Designing an antibody Fv against Mu-like prophage protein gp16

The binder covers a mostly helical face of gp16 and an adjoining loop, a surface that mixes charged side chains with small polar and hydrophobic ones. Every structure and outcome here is a computed prediction, with no experimental check.

Target sequence: MKSKYIKLIHIAKSQLNLDDDTYRHLLLNITKKTSTKDMTVWELEKILNNFKSKGFKVKSSKKTGKITATEPVHKKIRSLWLALADAGEIKNRSEKAINSYVKRITGVEVMDWLTKKQARVVIESLKSWQARI

Starting design: VH: DVQLQESGPSLVKPSQTLSLTCSVTGDSITDDEWSWIRKFPGNRLEYMGYVASAGLTIYNPSLKSRISITRDTSKNQYYLDLNSVTTEDTATYYCANLIEGYWGQGTLVTVSA VL: DIVLTQSPATLSVTPGNSVSLSCRASQSVGRLLHWYQQKSHESPRLLIKAISTRLSGIPSRFSGSGSGTDFTLSINSVETEDFGMYFCQQGSGPLYTFGGGTKLEIK

Computed backbone of the complex, before any changes:
């Protein structure tokens, strides 16, 4: 039972594109523990429910596609970031670089944690940056 | 020809709100970035922030708790409000479109008791 | 925040001589580096856009160069009307920043 929860949590980490530092921070905040090996089934379920609220979807016996954040605003942010990179204004295309920009604008550590209002601010800043070219 | 012109008081008392208007003719403020910049005694320029499409704003973090930039597209004007001013806010204030390089002529605002 | 460091702070020159003004960015600004002139009691005037593009009406004695983090404004054969302040400005998002300026004055 615990091993199934642990597997799902690791799948969710990958599907949500969480780096190790962000992942450990989430575990600490939810359960006050940094390793799933030390957790009860109840603690593992809390983490999994938190990841489901962030857009992780558990696959049935038929594996479904990626459950990466699908909010239209997050896709728009990635699209604008990549357009700036294609124009030669940004060198680093990674999610880590996007999250650094997001943190600088909003104080929020990762794009997937933005409110819709915060995401709109990030989108507008990127549109404004693109218009400068 | 695009013209930007600042208007507002030249003297503001400490702790009050500094309020300025930028009137724009020859172009619409509905799109693009419309900015406020100030120049301190000693010729240092500080970018304050902008208002852009849909009225969304981005502010210099050093001013974020005190600054508000708003607009009225029906009047083709945008505004600066800077709360809780001190003598360190004494500067010449400019409105500008930095994409096109349009600047107002600037207005000196002195903060003094 | 991207910091623009301009040097020298003051540059004294005899009219007819050529000068170079330096602007160094704390990180890459791509092509979004601009140069302004500001004379006493005037608004800043955009001279050079996007590193090297002179605006209409700017004399050919002004030129810009550089890339990444190191940028130069060159003035060939300085004229008396050229004295004043020069600022670089970067436009990499989210916010613009200005350099501290170089004062160009008569020697």
């Amino acid at each position: 039972m615990k091993s199934k929860y642990i597997k799902l949590i690791h799948i969710a980490k990958s599907q949500l594109n969480l780096d190790d530092d962000t992942y450990r921070h989430l575990l600490l905040n939810i359960t006050k523990k940094t390793s799933t090996k030390d957790m009860t089934v109840w603690e593992l379920e809390k983490i999994l429910n938190n990841f489901k609220s962030k857009g992780f979807k558990v696959k049935s016996s038929k594996k479904t596609g990626k459950i990466t954040a699908t909010e239209p605003v997050h896709k728009k942010i990635r699209s604008l970031w990549l357009a700036l990179a294609d124009a030669g204004e940004i060198k680093n295309r990674s999610e880590k670089a996007i999250n650094s920009y997001v943190k600088r604008i909003t104080g929020v550590e990762v794009m997937d944690w933005l409110t819709k209002k915060q995401a709109r601010v990030v989108i507008e800043s990127l549109k404004s940056w693109q218009a400068r070219i | 020809d695009v013209q930007l012109q600042e208007s507002g008081p030249s003297l503001v008392k400490p702790s009050q709100t500094l309020s300025l208007t930028c009137s724009v003719t020859g172009d619409s403020i509905t799109d693009d970035e419309w900015s406020w910049i100030r120049k301190f005694p000693g010729n240092r320029l500080e970018y304050m922030g902008y208002v852009a499409s849909a009225g969304l704003t981005i502010y210099n973090p050093s001013l974020k708790s005190r600054i508000s930039i708003t607009r009225d597209t029906s009047k083709n004007q945008y505004y600066l409000d800077l709360n809780s001013v001190t003598t360190e806010d004494t500067a010449t204030y400019y409105c500008a479109n930095l994409i096109e390089g349009y600047w107002g002529q600037g207005t000196l605002v002195t903060v003094s008791a | 925040d991207i910091v623009l460091t301009q040097s020298p702070a003051t540059l004294s020159v005899t009219p007819g001589n050529s000068v170079s003004l330096s602007c160094r960015a704390s990180q890459s600004v791509g092509r979004l580096l601009h140069w302004y002139q500001q004379k006493s009691h005037e608004s800043p005037r955009l001279l050079i856009k996007a590193i090297s593009t002179r605006l209409s009406g700017i004399p050919s004695r002004f030129s810009g160069s550089g890339s990444g983090t190191d940028f130069t404004l060159s003035i060939n054969s300085v004229e008396t009307e050229d004295f004043g302040m020069y600022f670089c400005q970067q436009g990499s998002g989210p916010l613009y920043t200005f350099g501290g300026g170089t004062k160009l004055e008569i020697k």

H: and L: mark the binder's heavy and light chains, and unprefixed residues belong to the target. Numbering is sequential along each chain. The starting design is the first lead.

1. The edits are H:serine 53 to leucine, H:isoleucine 58 to leucine and L:tyrosine 96 to valine. H:Ser53 grazes Glu124, H:Ile58 rests on Ile105 and Ser125, and L:Tyr96 packs against and hydrogen-bonds to Arg132. Once they are made, the predicted interaction is badly undermined. No reliable pose emerges, though valine's inability to make that hydrogen bond may contribute.

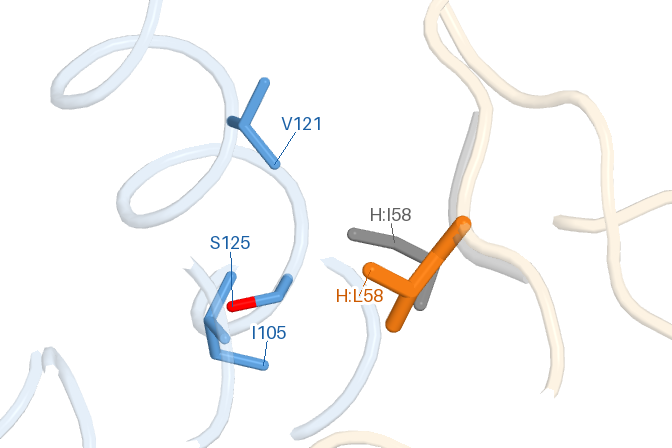
H:isoleucine 58 to leucine near Ile105, Val121 and Ser125, with old side chains gray, new ones orange and target residues blue in all close-ups. These views use one predicted model apiece and draw its polar contacts as dashes; some don't hold up in repeat predictions, and the text doesn't count them.

2. This design changes H:leucine 56, lying against Arg120 and Glu124, to phenylalanine, and L:leucine 95, brushing Arg132, to aspartate. The pair appears to boost predicted binding and becomes the current lead. The ring lies across Val121, Glu124 and Ser125, while L:Asp95 forms a salt bridge with Arg104. Either could outweigh the lost backbone hydrogen bond from L:Pro94 to Arg132.

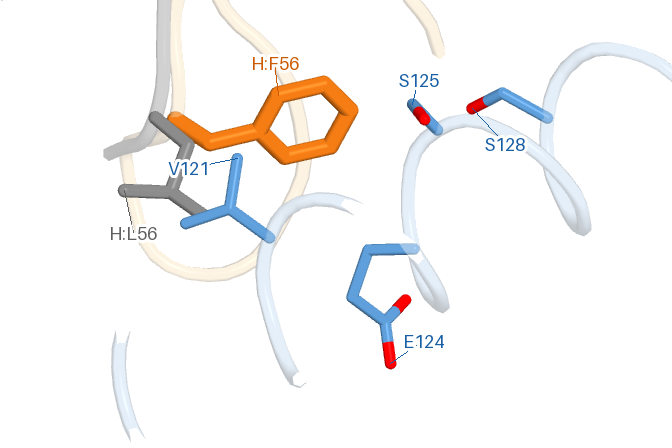
H:leucine 56 to phenylalanine near Val121, Glu124 and Ser125, with the old binder laid onto the new pose.

3. Next come L:glycine 30 to valine and L:aspartate 95 to asparagine. The glycine skims Gly88 and Glu89, and the aspartate pairs with Arg104. These make for a worse binder in the model. L:Val30 packs against Glu89, but neutral asparagine gives up the salt bridge, and H:Tyr59 loses its backbone hydrogen bond to Arg104. A weaker hold on that arginine is a likely cause.

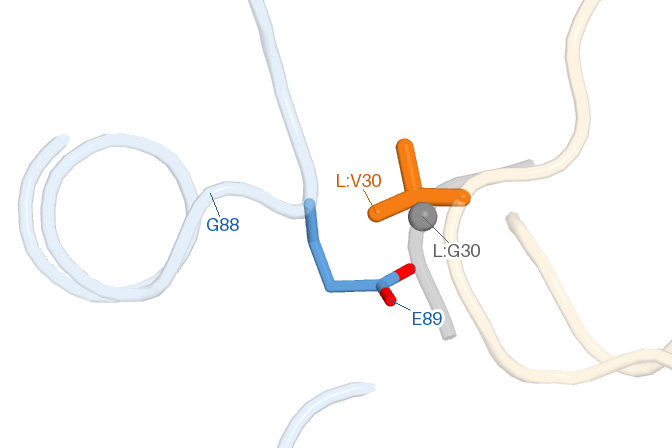
L:glycine 30 to valine beside Gly88 and Glu89.

4. L:leucine 32, touching Glu89 and Arg132, goes to glycine, and L:proline 94, touching Tyr101, Arg104 and Ile105, goes to methionine. Predicted binding trails the current lead by a wide margin. There is no trustworthy pose to inspect, but removing a packing side chain and a rigid proline could loosen two loops at once.

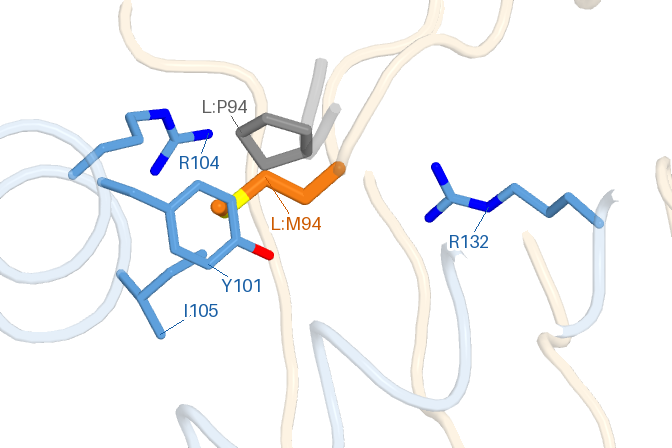
L:proline 94 to methionine near Tyr101, Arg104 and Ile105, with the variant laid onto the earlier pose.

5. The edits are H:serine 53 to proline, L:glycine 91 to leucine and L:glycine 93 to aspartate. The serine is at the edge of Glu124, and both glycines hydrogen-bond to Arg132 through their backbones. The computed effect on binding is strongly negative. The model cannot place this binder confidently; added side chains may crowd the arginine or distort the loop.

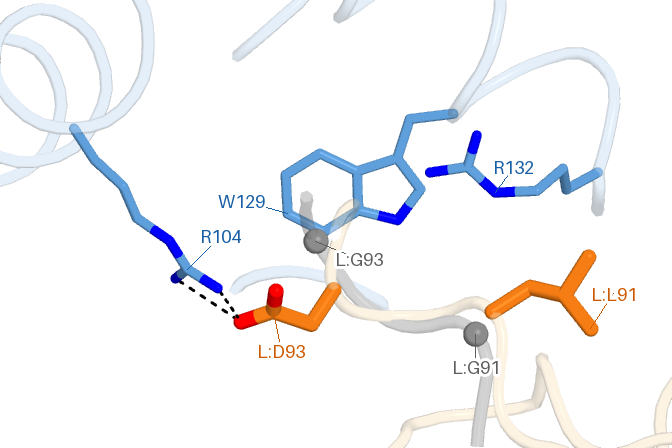
L:glycine 91 to leucine and L:glycine 93 to aspartate near Arg104, Trp129 and Arg132.

6. Here L:glycine 93 to lysine accompanies L:aspartate 95 to glycine, replacing partners of Arg132 and Arg104 respectively. With both in place, the modelled interaction is severely weakened. The pose is uncertain, but adding positive charge and removing an acid plausibly suits neither arginine.

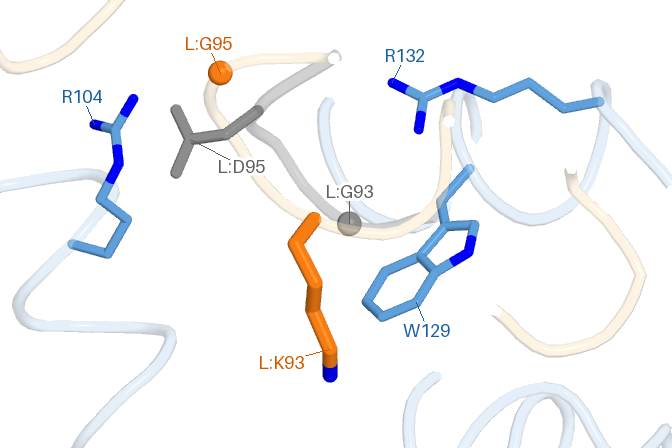
L:glycine 93 to lysine and L:aspartate 95 to glycine near Arg104 and Arg132, with the variant laid onto the earlier pose.

7. This design has L:valine 29 to histidine and L:glycine 30 to tyrosine. Both original residues graze Glu89, the glycine also Gly88. The edits appear neutral for predicted binding, and the current lead stays. Histidine makes no lasting contact, and tyrosine only skims Ala87 to Glu89. L:Ser92 gains a hydrogen bond to Glu89 while L:Arg31 loses one, perhaps an even trade.

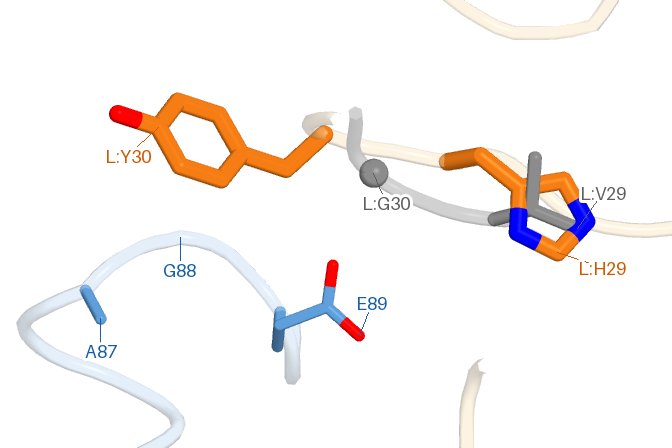
L:valine 29 to histidine and L:glycine 30 to tyrosine near Ala87, Gly88 and Glu89, with the old binder laid onto the new pose.

8. The edits are H:phenylalanine 56 to leucine, L:glycine 30 to serine and L:tyrosine 96 to isoleucine. The phenylalanine covers Val121, Glu124 and Ser125, the glycine brushes the Glu89 loop, and the tyrosine holds Arg132. Together they give a poorer predicted binder. Leucine keeps the same neighbors, and serine hydrogen-bonds to Glu89 as L:Arg31 lets go. Isoleucine touches Arg132 without hydrogen-bonding to it, a plausible cost.

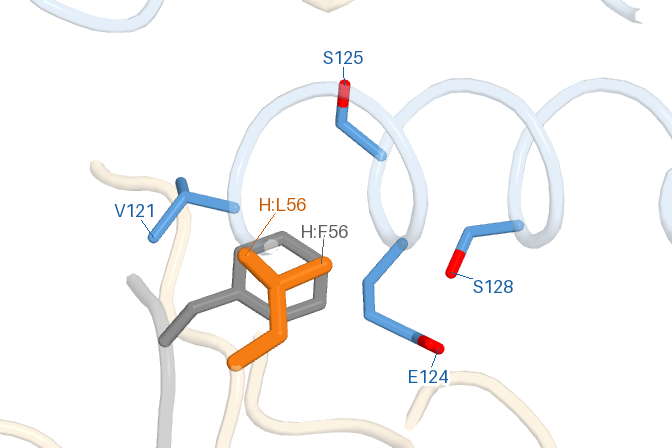
H:phenylalanine 56 to leucine beside Val121, Glu124 and Ser125.

9. Now L:serine 28 goes to arginine, L:glycine 30 to valine and L:serine 92 to tyrosine. All make only glancing contact: the first with Lys91, the second with Gly88 and Glu89, the third with Glu89, Trp129 and Arg132. Computed binding falls behind the current lead. Valine packs on Glu89, and tyrosine meets Trp129 and bonds to the Glu89 backbone. However, L:Arg28 puts positive charge beside Lys91, and heavy-chain contacts with Arg104 and Ile105 disappear, which may outweigh those gains.

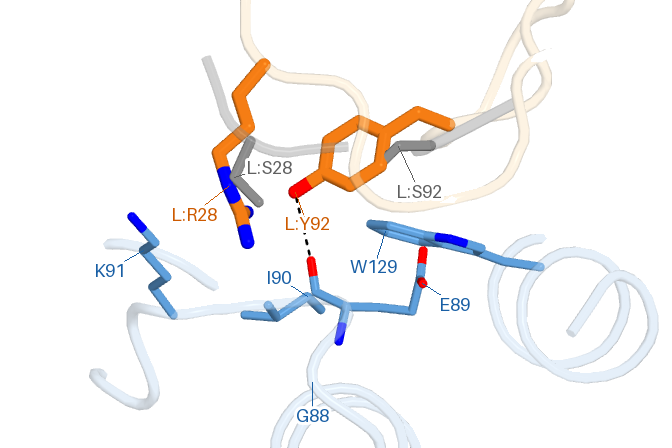
L:serine 28 to arginine and L:serine 92 to tyrosine near Glu89, Lys91 and Trp129.

10. H:isoleucine 99 to valine shortens a side chain resting on Arg132, and L:aspartate 95 to glutamate lengthens the partner of Arg104. The predicted effect is negative. Valine hardly reaches Arg132. The salt bridge survives, but H:Tyr59 and H:Pro61 leave Arg104 and H:Ile58 leaves Ile105, suggesting that fit matters alongside charge.

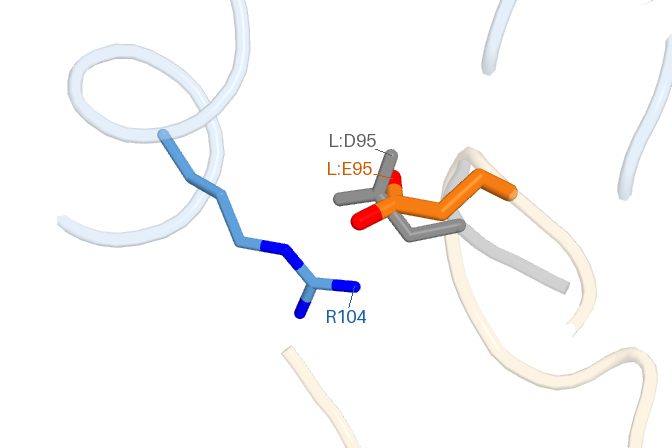
L:aspartate 95 to glutamate beside Arg104, with the old binder laid onto the new pose.

11. The edits are H:aspartate 32 to lysine, H:alanine 52 to valine and L:arginine 31 to isoleucine. Neither heavy-chain residue has a stable target contact, and the arginine's backbone hydrogen-bonds to Glu89. Once they are made, the predicted interaction is greatly strengthened, and this becomes the current lead. H:Val52 reaches Ser128, L:Ile31 keeps the backbone bond while packing against Glu89, and L:Ser92 gains a hydrogen bond there. Closer packing probably helps, although credit cannot be divided and H:Lys32 makes no steady contact.

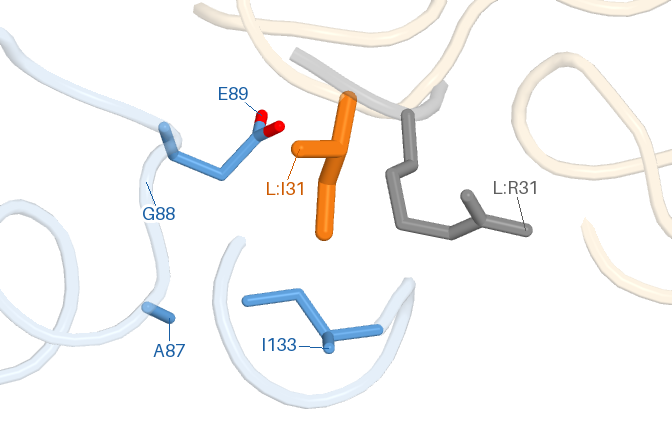
L:arginine 31 to isoleucine near Gly88, Glu89 and Ile133.

12. This design takes H:valine 52 to alanine, H:phenylalanine 56 to leucine and L:serine 92 to threonine. The valine touches Ser128; the ring Arg120, Val121 and Glu124; the serine Glu89 and Trp129. These appear to compromise predicted binding heavily. Threonine retains the serine's contacts, but alanine scarcely reaches Ser128 and leucine shifts to Glu124 and Ser125. Reduced coverage of this helix is the likelier explanation.

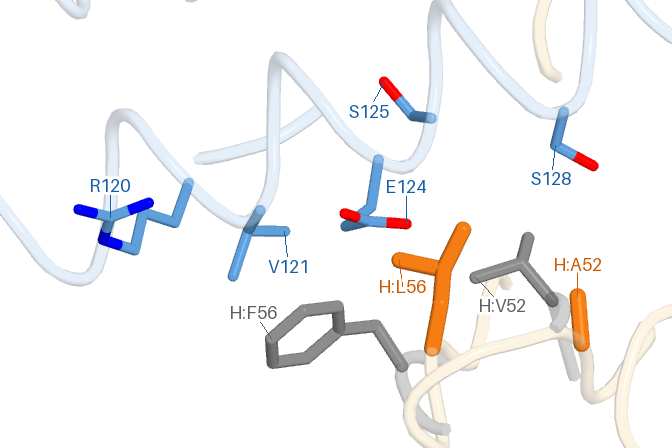
H:valine 52 to alanine and H:phenylalanine 56 to leucine near Arg120, Val121, Glu124 and Ser128.

13. The edits are H:glutamate 33 to aspartate and L:aspartate 95 to threonine. The old residues form salt bridges with Arg132 and Arg104 respectively, and the glutamate also hydrogen-bonds to Ser128. The result is a much worse binder in the model. H:Asp33 keeps the Ser128 bond, but both salt bridges vanish, presumably because aspartate is too short and threonine is uncharged.

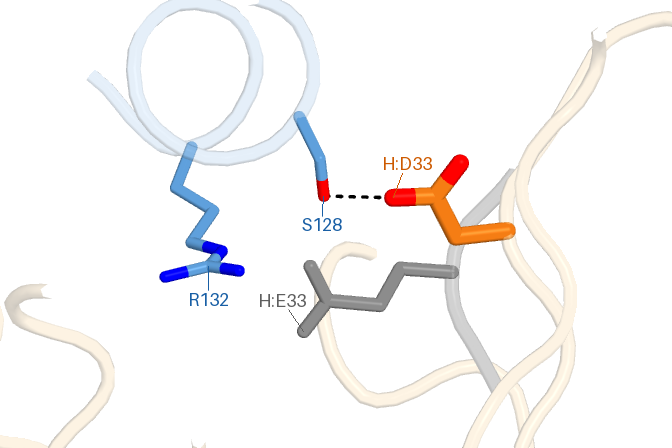
H:glutamate 33 to aspartate near Ser128 and Arg132.

14. Here H:valine 52 goes to serine, H:isoleucine 58 to tyrosine and L:isoleucine 31 to leucine. These pack against Ser128, Ile105 and Glu89 respectively. Expected binding lags far behind the current lead. All three packing contacts fade, though L:Leu31 keeps its backbone bond, and hydrogen bonds from H:Glu33 to Ser128 and H:Tyr50 to Arg132 go too. Beta-branched hydrophobic side chains may fit these spots better.

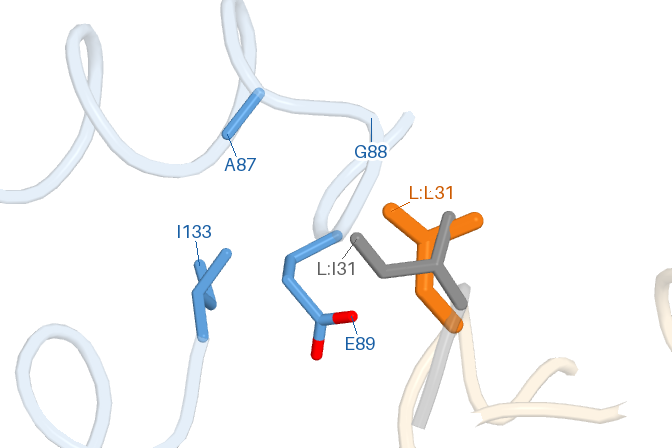
L:isoleucine 31 to leucine near Gly88, Glu89 and Ile133.

15. L:leucine 32 to aspartate comes with L:tyrosine 96 to phenylalanine. The leucine contacts Glu89, Arg132 and Ile133, and the tyrosine packs against and hydrogen-bonds to Arg132. The predicted effect is sharply negative. L:Asp32 gains a hydrogen bond to Trp129 but brings negative charge close to Glu89. Phenylalanine still packs but lacks the hydroxyl, and H:Tyr50 also loses its Arg132 bond. Repulsion and lost hydrogen bonds probably both contribute.

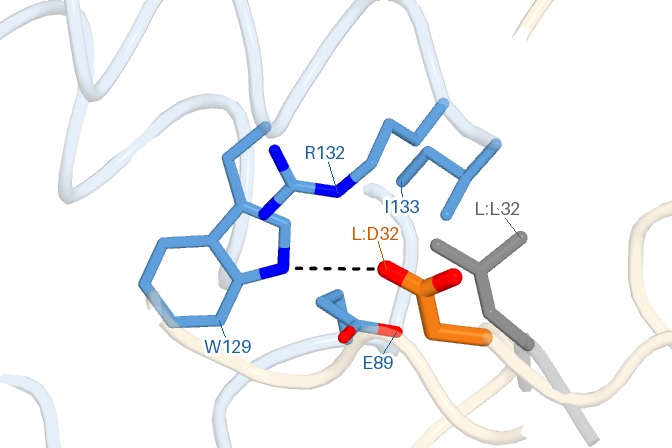
L:leucine 32 to aspartate near Glu89, Trp129, Arg132 and Ile133.

The best overall is design 11, predicted to bind far better than the start. It carries H:Lys32, H:Val52, H:Phe56, L:Ile31 and L:Asp95.

Final design: VH: DVQLQESGPSLVKPSQTLSLTCSVTGDSITDKEWSWIRKFPGNRLEYMGYVVSAGFTIYNPSLKSRISITRDTSKNQYYLDLNSVTTEDTATYYCANLIEGYWGQGTLVTVSA VL: DIVLTQSPATLSVTPGNSVSLSCRASQSVGILLHWYQQKSHESPRLLIKAISTRLSGIPSRFSGSGSGTDFTLSINSVETEDFGMYFCQQGSGPDYTFGGGTKLEIK

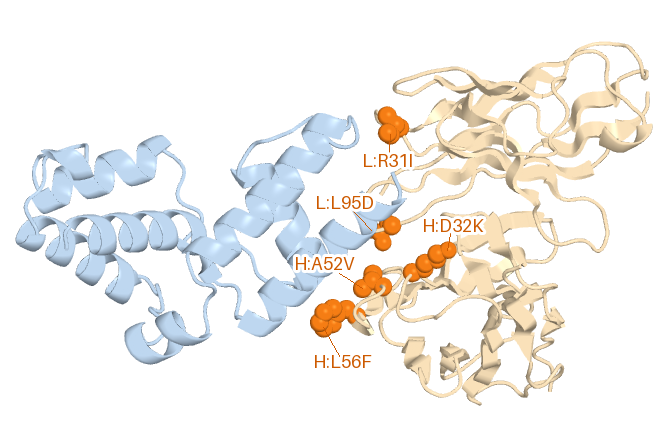
The whole final complex, with the target pale blue, the binder pale orange and side chains that differ from the start as orange spheres.

Since edits always came in groups, individual preferences are inferences. The predictions favor surrounding Arg132 with a long acid at H:33, tyrosine hydroxyls at H:50 and L:96, glycine backbones at L:91 and L:93, and hydrophobic packing from H:Ile99 and L:Leu32. At Arg104 they favor a short acid, L:Asp95, supported by H:Tyr59, H:Pro61 and L:Pro94.

They also favor an aromatic ring at H:56 over Arg120, Val121 and Glu124, and beta-branched side chains at H:52, H:58 and L:31 against Ser128, Ile105 and Glu89. They argue against like charges beside Glu89 or Lys91, side chains in place of the two glycines, and even conservative swaps that cost either arginine a salt bridge or hydrogen bond.